The starting design was an antibody Fv, a heavy and a light variable domain, posed against UPF0235 protein ENL64_08890 from an Anaerolineae bacterium. Structures and outcomes alike were computed, not measured: each edit's effect was inferred from how favorably a structure prediction model judged the interface. Whether any of these designs really binds is unknown.

The target's sequence: MKTLNWVGEDAFPVWVKPRAGRDQVIGLREGALHVALKSPPVEGRANEALLRFLAEVLEVRPGQVALVSGERSRHKVVRISGLAPEELRRRLEAVLRQVGGGEERHV
The starting binder, heavy chain then light chain: VH: QVQLVESGGGVVQPGRSLRLSCAASGFTFDDYSMHWVRQTTGKGLEWVAIITWGGSVEYYADSVKGRLTISRDNSKNTLYLQMNSLRVEDTALYYCARQGFDSSYDLIGLDIWGQGTMVTVSS VL: DIQMTQSPSTLSASVGDRVTITCRASQSVGDYLAWYQQKPGKAPNLLIYKASSLHSGVPSRFSGSGSGTEFTLTISSLQPDDFATYYCQQRYFTRTFGQGTRVEIK

Predicted structure:
């Protein structure tokens, strides 16, 4: 089973696939959360879109999601504040089960 | 007054479509994730779908995936449920409900409900 | 999906009685469990969230306990206003309600 390569208790790597047809979690890729975004890959607006999307995915507020590294890279690290570490892990597990165990909705 | 009002229910034949609406007032709509929940007299409450506060993420019950679509228009303070390929089993009173959170932003249950709109699917 | 099974389906009790309703999950849901009260012809009302946290405005005679797969709603001293149907709901993976428990005052 693939696992997420946690950075400490509250941060994890993200791989961004830009210019997608919709924002969505694709799954895990090489220990990172694989995320598709509609946004182009190269500007601060794309990072803001990522952080807001992850806030919605994890059911936290936008201010609880911060970019730790990878500002100009598709390989990013994000931190989630305000959740206990086990709570964060349970929410991510639920998201990944939805992707792996269910159908993607179609546009 | 915090209020949710559903509309758009009715009687339809199997295989047809309906669109439900839920008008929100008295609170900042785009702060809250929203749900549809349905109820039958024999089976009680059944969760249908959630859409997150920004509208980017949707989850569905297995029984409705691919047929029902939740959406929202935050500029109109309105939640929607598009219901396609309706079946007799979709007959229910449909509620919209607000996902509450406490002062620490921990998620709580569904703290505000509408009164529901009735959908009857029969031939 | 995670199945939620309540027991009993119906109970009769007198004013002043201690009432206990149980809810069992087909797999662990941690503490992601809420309780709702619904009176005839009305929408449900939230009572308990996170298994044991009392929602604002709910009387202190209501309490919740449990984690994992087994949960309990307790009414310490039943009042006439507590005649209703009670539902548990998990939100660990998707959302699933129990089938309901109808409390009849006798």
């Amino acid at each position: 089973m693939k696992t997420l390569n946690w950075v400490g208790e509250d941060a994890f790597p993200v791989w961004v696939k830009p210019r997608a047809g919709r924002d969505q979690v694709i799954g895990l890729r090489e220990g990172a959360l694989h995320v598709a975004l509609k946004s182009p890959p190269v500007e601060g607006r794309a990072n803001e879109a990522l952080l807001r999307f992850l806030a919605e995915v994890l059911e936290v507020r936008p201010g609880q999601v911060a970019l730790v590294s990878g500002e100009r890279s598709r390989h990013k690290v994000v931190r989630i504040s305000g959740l206990a570490p086990e709570e964060l892990r349970r929410r991510l597990e639920a998201v990944l089960r939805q992707v792996g165990g269910g159908e993607e909705r179609h546009v | 007054q915090v209020q949710l009002v559903e509309s758009g229910g009715g009687v339809v034949q199997p295989g047809r479509s309906l669109r439900l609406s839920c008008a929100a007032s008295g609170f900042t709509f785009d702060d809250y994730s929203m749900h549809w929940v349905r109820q039958t007299t024999g089976k009680g409450l059944e969760w249908v779908a959630i859409i997150t506060w920004g509208g980017s993420v949707e989850y569905y019950a297995d029984s409705v995936k691919g047929r029902l679509t939740i959406s929202r228009d935050n500029s109109k303070n309105t939640l929607y449920l598009q219901m396609n390929s309706l079946r007799v089993e979709d007959t229910a009173l449909y509620y919209c409900a607000r996902q509450g959170f406490d002062s620490s932003y921990d998620l709580i249950g569904l703290d505000i409900w509408g009164q529901g709109t009735m959908v009857t699917v029969s031939s | 999906d995670i199945q939620m099974t309540q027991s009993p389906s119906t109970l009769s009790a007198s004013v002043g009685d201690r009432v206990t309703i149980t809810c069992r999950a087909s797999q662990s849901v941690g503490d992601y469990l809420a309780w709702y009260q619904q009176k005839p012809g009305k929408a449900p009302n939230l009572l308990i969230y996170k298994a044991s946290s009392l929602h604002s405005g709910v009387p202190s005679r209501f309490s919740g306990s449990g984690s994992g797969t087994e949960f309990t709603l307790t009414i310490s001293s039943l009042q006439p206003d507590d005649f209703a149907t009670y539902y548990c709901q998990q939100r660990y993976f998707t959302r699933t309600f129990g089938q309901g428990t109808r409390v009849e005052i006798k």

Binder residues carry the prefix H: or L: and are numbered sequentially along each chain; residues without a prefix belong to the target. In the starting model, the heavy chain's CDR-H2 lay along the target's E56, with W53 also reaching R52, A55 and P62. H:D31 and H:Y105 met the target's R61, and H:L107 met its E59. The light chain sat over a helical stretch rich in charge, including E87, R90, R91 and R97. The target's face thus mixed acidic and basic side chains, with a few small or greasy ones between them.

The first mutant carried L:Y32F, in CDR-L1. The old tyrosine hydrogen-bonded to the target's E87 and packed against E87 and R90. The L:Y32F mutant's predicted affinity probably sank far below the incumbent's, so the starting design stayed. The model gave no pose it could trust, so the new contacts can't be read. Phenylalanine has no hydroxyl and could not have kept the bond to E87, which may be part of the reason.

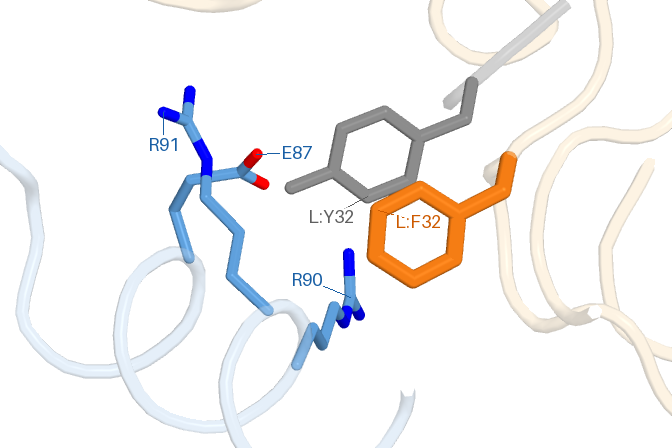
Close-up of L:Y32F with the target's E87, R90 and R91; the old side chain is gray, the new one orange and the target's residues blue. Dashes in these pictures mark polar contacts in a single prediction; the text follows the consensus of the predictions, so the two can differ.

H:T52S came next, in CDR-H2. The threonine hydrogen-bonded to the target's E56 and packed on it. The H:T52S mutant was predicted to bind the target better, and it became the incumbent. The serine made the same two contacts, so the contact list doesn't explain the gain. Serine keeps the hydroxyl but is smaller, and perhaps it fitted more easily.

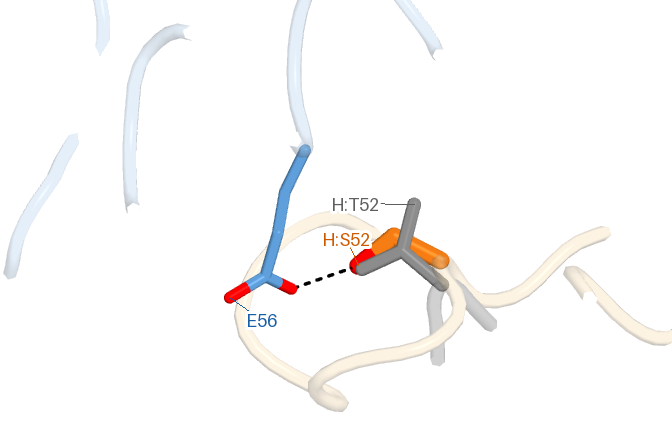
Close-up of H:T52S with the target's E56.

One position along, the edit was H:W53Y. The tryptophan packed on the target's R52, A55, E56 and P62, and its side chain hydrogen-bonded to the backbone of V60. In comparison to the incumbent, the binder carrying H:W53Y showed a predicted gain in affinity for the target, and it was carried forward. The tyrosine side chain hydrogen-bonded to the backbone of A55, E56 and V60 and packed on the same three residues. A likely reason is that tyrosine pairs an aromatic ring with a polar hydroxyl, which suits a surface offering both.

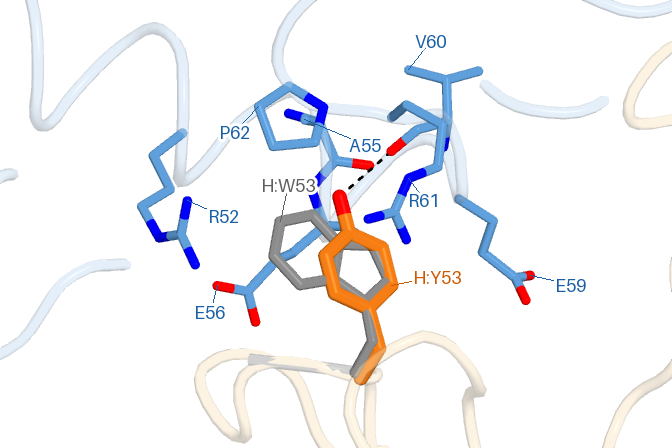
Close-up of H:W53Y with the target's R52, A55, E56, E59, V60, R61 and P62.

L:V29I tested a CDR-L1 residue that made no steady contact with the target. Next to the incumbent, the L:V29I mutant was predicted to bind the target about equally well, and the incumbent stayed. The isoleucine touched nothing on the target either. One greasy side chain had replaced another away from the interface, so little change was to be expected.

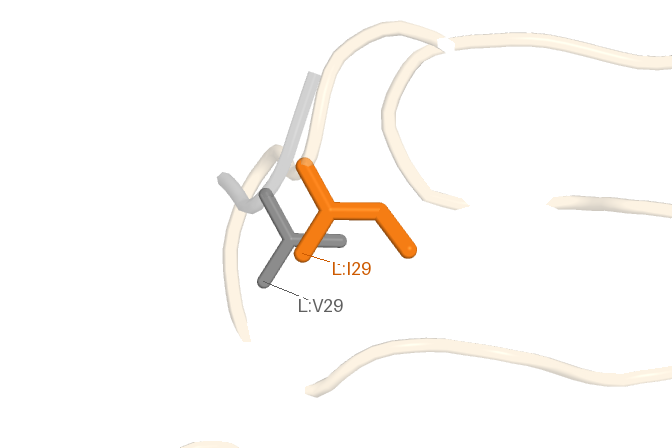
Close-up of L:V29I, where no target residue is close enough to be drawn.

H:L107F fell in CDR-H3, where the leucine packed on the target's R91. The H:L107F mutant's predicted affinity probably sank below the incumbent's, and the edit was dropped. The phenylalanine packed on E59 instead, and H:Q99 gained a hydrogen bond to E59. In exchange, H:Y105 lost its packing on Q64, and L:R91 lost a backbone hydrogen bond to R90. The larger ring may have disturbed its neighbors.

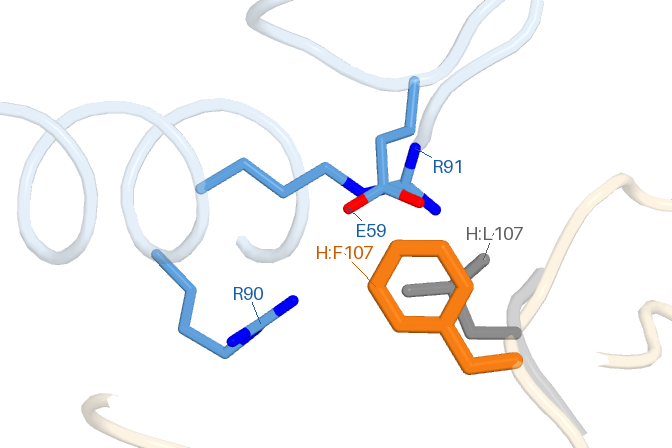
Close-up of H:L107F with the target's E59, R90 and R91.

H:S52G returned to CDR-H2. The incumbent's serine hydrogen-bonded to the target's E56 and packed on it. The H:S52G mutant was predicted to bind the target worse, so the serine stayed. The glycine was left with only a faint touch on E56. H:S56 also lost its side-chain hydrogen bond to E56, although the backbone of H:V57 gained one. Glycine has no hydroxyl to offer a charged glutamate, which probably explains much of the loss.

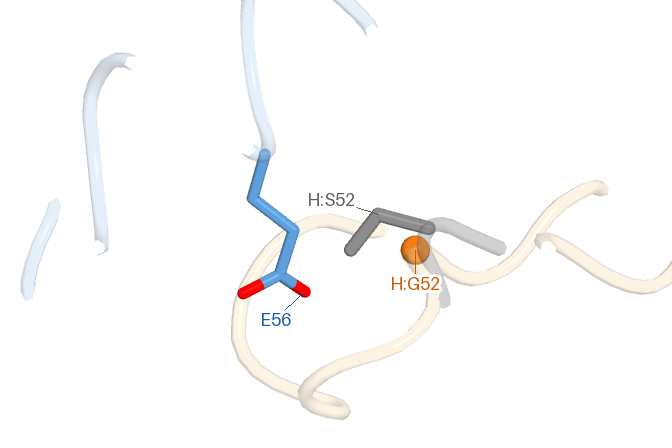
Close-up of H:S52G with the target's E56.

L:F93K put a charge into CDR-L3, where the phenylalanine packed on the target's R97 and Q98. In comparison to the incumbent, the binder carrying L:F93K showed no clear predicted change in affinity for the target, and it was not adopted. The lysine made only slight contact with R97 and G101, and the whole pose shifted. H:S33 gained a hydrogen bond to E59 and L:D31 a salt bridge with R90, while H:Y105 lost its packing on R61 and Q64 and L:Y32 its bond to E87. Lysine and R97 share a charge, so the gains elsewhere may have offset a poor local match.

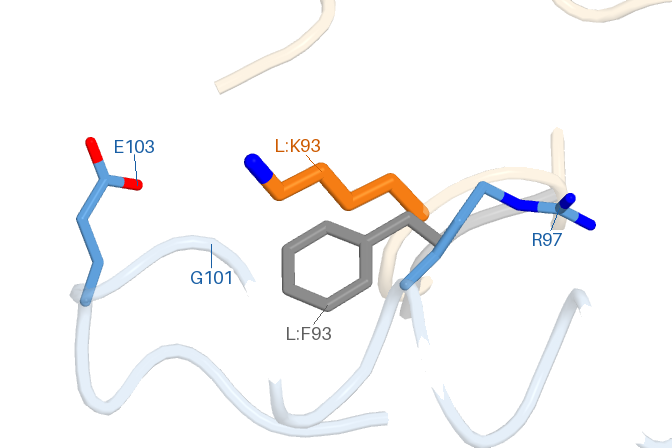
Close-up of L:F93K, the old binder laid onto the new pose, with the target's R97, G101 and E103.

L:R91E reversed a charge in CDR-L3. The arginine made a salt bridge with the target's E87 and a backbone hydrogen bond to R90, despite sitting near R90's like charge. Next to the incumbent, the L:R91E mutant was predicted to bind the target far worse, and the arginine stayed. The glutamate held no steady contact. H:L107 lost its packing on R91, L:Y92 its hydrogen bond to E93, and L:F93 moved from R97 to A94. An acidic side chain cannot form a salt bridge with E87, a probable root of the trouble.

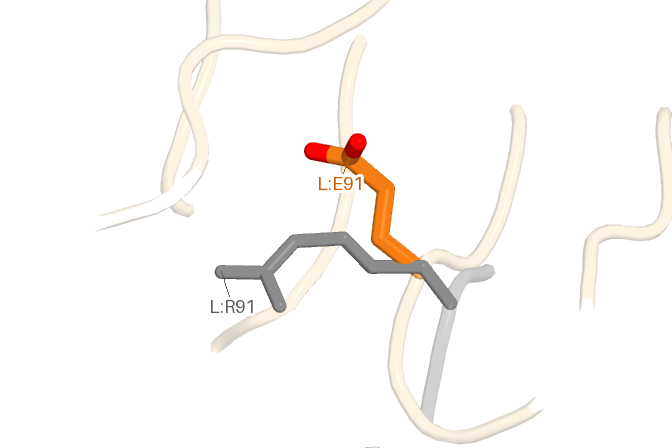
Close-up of L:R91E, the old binder laid onto the new pose, with no target residue close enough to be drawn.

L:Y92I followed, also in CDR-L3. The tyrosine packed on the target's R90, hydrogen-bonded to it through its backbone, and hydrogen-bonded to E93. The L:Y92I mutant's predicted affinity probably sank below the incumbent's, and the incumbent stood. The isoleucine only grazed E93 and A94. It has neither ring nor hydroxyl, a poor exchange among charged residues.

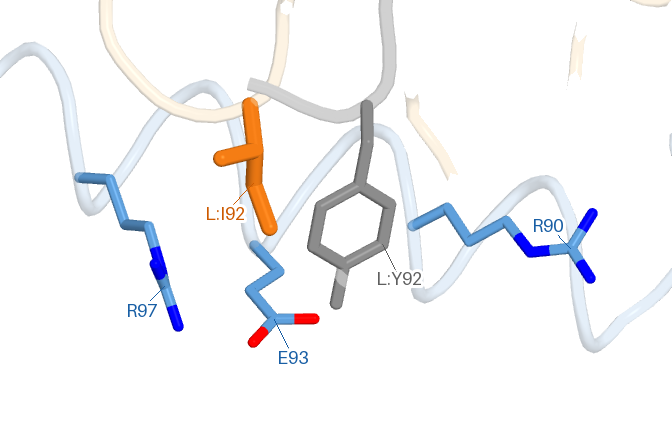
Close-up of L:Y92I with the target's R90, E93 and R97.

H:Y53L revisited the tyrosine whose side chain hydrogen-bonded to the backbone of the target's A55, E56 and V60 and packed on all three. The H:Y53L mutant was predicted to bind the target far worse, so the tyrosine remained. No trustworthy pose emerged, leaving no new contacts to read. Leucine is greasy but cannot hydrogen-bond through its side chain, which probably mattered here.

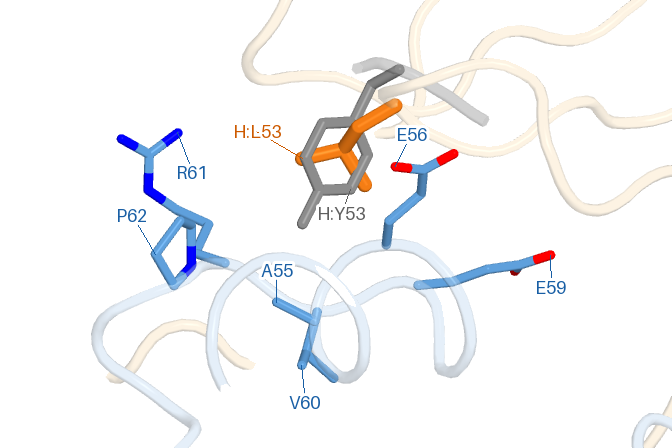
Close-up of H:Y53L with the target's A55, E56, E59, V60, R61 and P62.

L:Y32E tried a different side chain at the CDR-L1 tyrosine that hydrogen-bonded to the target's E87 and packed on E87 and R90. In comparison to the incumbent, the binder carrying L:Y32E showed a predicted gain in affinity for the target, and it became the new incumbent. The glutamate itself made no steady contact. Instead L:K50, in CDR-L2, formed a salt bridge with E87, and the backbone of L:Y92 hydrogen-bonded to R97. L:R91 lost its backbone bond to R90, and H:Y105 its packing on Q64. The opposite charges of L:K50 and E87 may have more than replaced the tyrosine's bond.

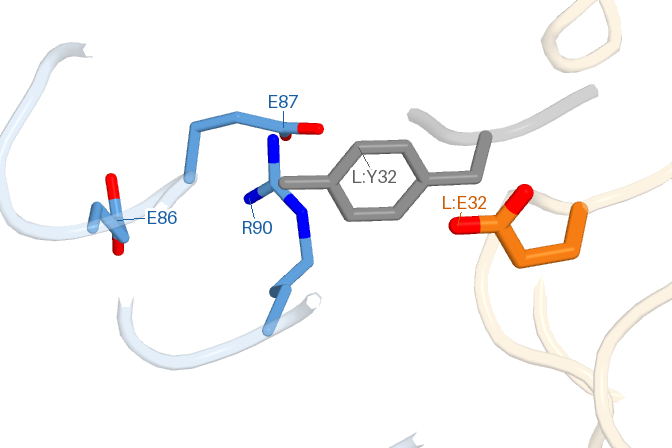
Close-up of L:Y32E with the target's E86, E87 and R90.

H:G54Y placed a large side chain in CDR-H2, where the glycine's backbone hydrogen-bonded to the target's E56. Next to the incumbent, the H:G54Y mutant was predicted to bind the target worse, and the glycine stayed. The tyrosine kept the backbone bond and added packing on E56, so the contacts don't explain the loss. Its bulk may have been costly in a tight spot.

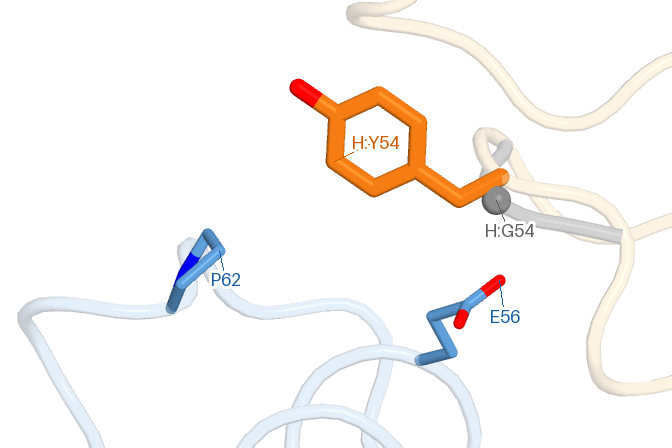
Close-up of H:G54Y with the target's E56 and P62.

H:S56R lay two positions further on. The serine hydrogen-bonded to the target's E56 through both its backbone and its side chain. The H:S56R mutant's predicted affinity probably rose above the incumbent's, and the edit was kept. The arginine held the backbone bond, added a salt bridge with E56, and packed on R52, F53 and E56. It also sat near R52's like charge, but the attraction to E56 probably outweighed that.

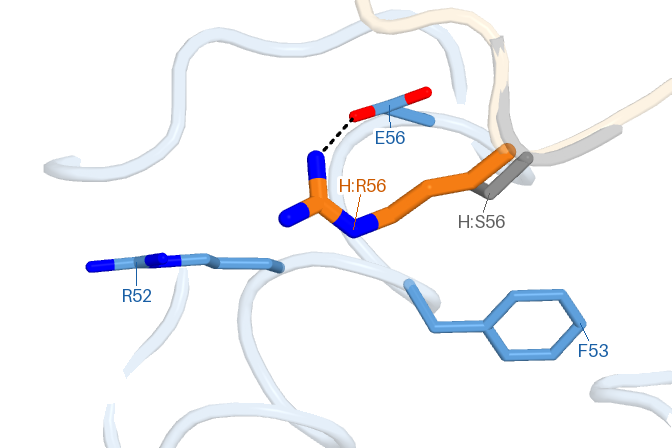
Close-up of H:S56R with the target's R52, F53 and E56.

H:D106T concerned CDR-H3, where the aspartate sat close to the like charge of the target's E87. The H:D106T mutant was predicted to bind the target about as well, and the aspartate stayed. The threonine packed on E87. Removing the like charge brought no clear benefit, and the contacts don't say why.

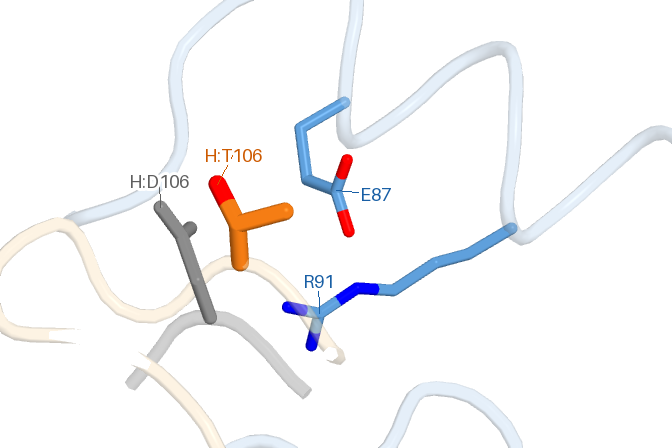
Close-up of H:D106T with the target's E87 and R91.

H:Y59F took only a hydroxyl from a CDR-H2 tyrosine that packed on the target's Q98. In comparison to the incumbent, the binder carrying H:Y59F showed a predicted loss of affinity for the target, and it was set aside. The phenylalanine still packed on Q98, but H:Y53 lost its packing on P62. The missing hydroxyl may have mattered indirectly, since the tyrosine had shown no hydrogen bond to the target.

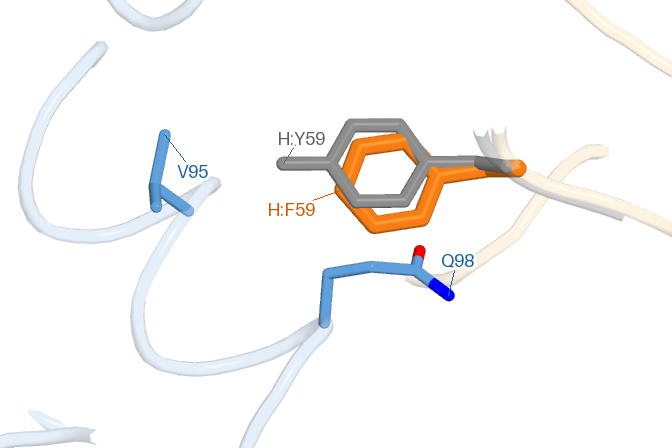
Close-up of H:Y59F with the target's V95 and Q98.

L:Y92V returned to CDR-L3. In the incumbent, the tyrosine packed on the target's R97 and E104, hydrogen-bonded to E104, and made a backbone hydrogen bond to R97. Next to the incumbent, the L:Y92V mutant was predicted to bind the target worse, and the tyrosine stayed. The valine brushed only A94 and R97. As a small, greasy side chain, it probably could not replace tyrosine's ring and hydroxyl.

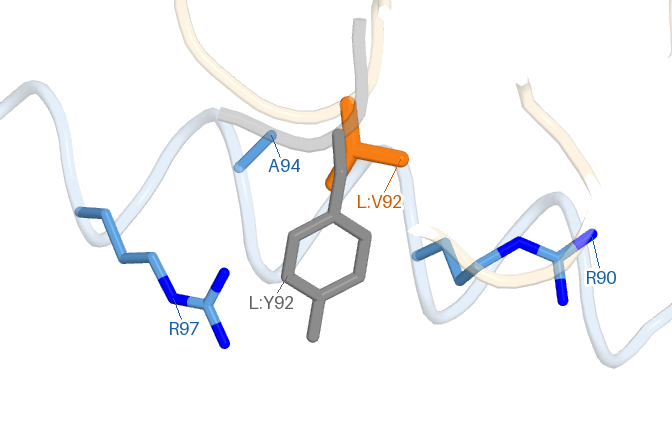
Close-up of L:Y92V, the old binder laid onto the new pose, with the target's R90, A94 and R97.

H:D31E lengthened an acidic side chain in CDR-H1, where the aspartate made a salt bridge with the target's R61. The H:D31E mutant's predicted affinity probably stayed level with the incumbent's, and the aspartate was retained. The glutamate's contact with R61 was a backbone hydrogen bond instead. The charge was unchanged and R61 was still engaged, which fits the flat result.

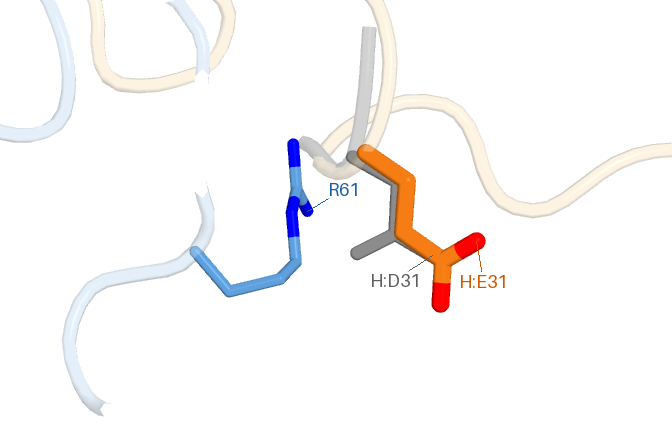
Close-up of H:D31E with the target's R61.

The overall best was therefore the incumbent carrying H:T52S, H:W53Y, H:S56R and L:Y32E. It was predicted to bind far better than the starting design.

The best design, heavy chain then light chain: VH: QVQLVESGGGVVQPGRSLRLSCAASGFTFDDYSMHWVRQTTGKGLEWVAIISYGGRVEYYADSVKGRLTISRDNSKNTLYLQMNSLRVEDTALYYCARQGFDSSYDLIGLDIWGQGTMVTVSS VL: DIQMTQSPSTLSASVGDRVTITCRASQSVGDELAWYQQKPGKAPNLLIYKASSLHSGVPSRFSGSGSGTEFTLTISSLQPDDFATYYCQQRYFTRTFGQGTRVEIK

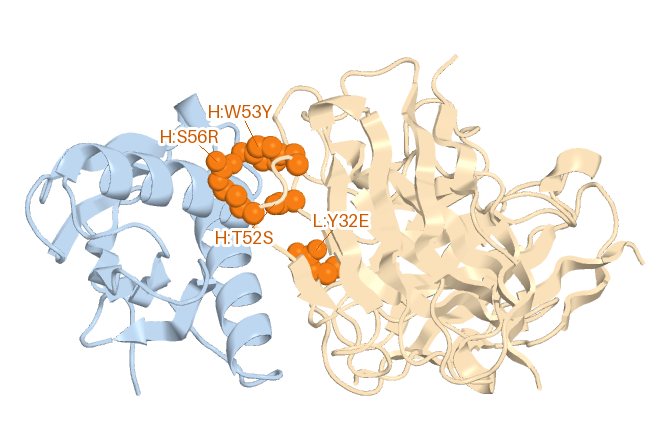
The whole final complex, target pale blue and binder pale orange, with the side chains that differ from the start as orange spheres.

What do the predictions favor against this target? Above all, a CDR-H2 built around E56. They favor a small hydroxyl side chain at H:52, since serine did better than threonine and glycine did worse. At H:53 they favor tyrosine, ahead of tryptophan and far ahead of leucine. At H:56 arginine, opposite in charge to E56, did better than serine. Glycine is favored at H:54 over a bulky tyrosine, and tyrosine at H:59 over phenylalanine.

On the light chain, tyrosine is favored at L:92, where isoleucine and valine both lost ground. E87 appears to call for a basic partner: L:R91 in the earlier models, L:K50 in the final one. Glutamate at L:91 was heavily penalized, though that was tested before L:Y32E rearranged the contacts. At L:32 glutamate was favored and phenylalanine strongly disfavored, but the glutamate's benefit seems indirect.

Leucine is favored over phenylalanine at H:107. Positions H:31, H:106, L:29 and L:93 tolerated the single edits tried. The things to avoid are greasy replacements for tyrosines that both pack and hydrogen-bond, acidic side chains facing E87, and extra bulk beside E56 without a matching charge.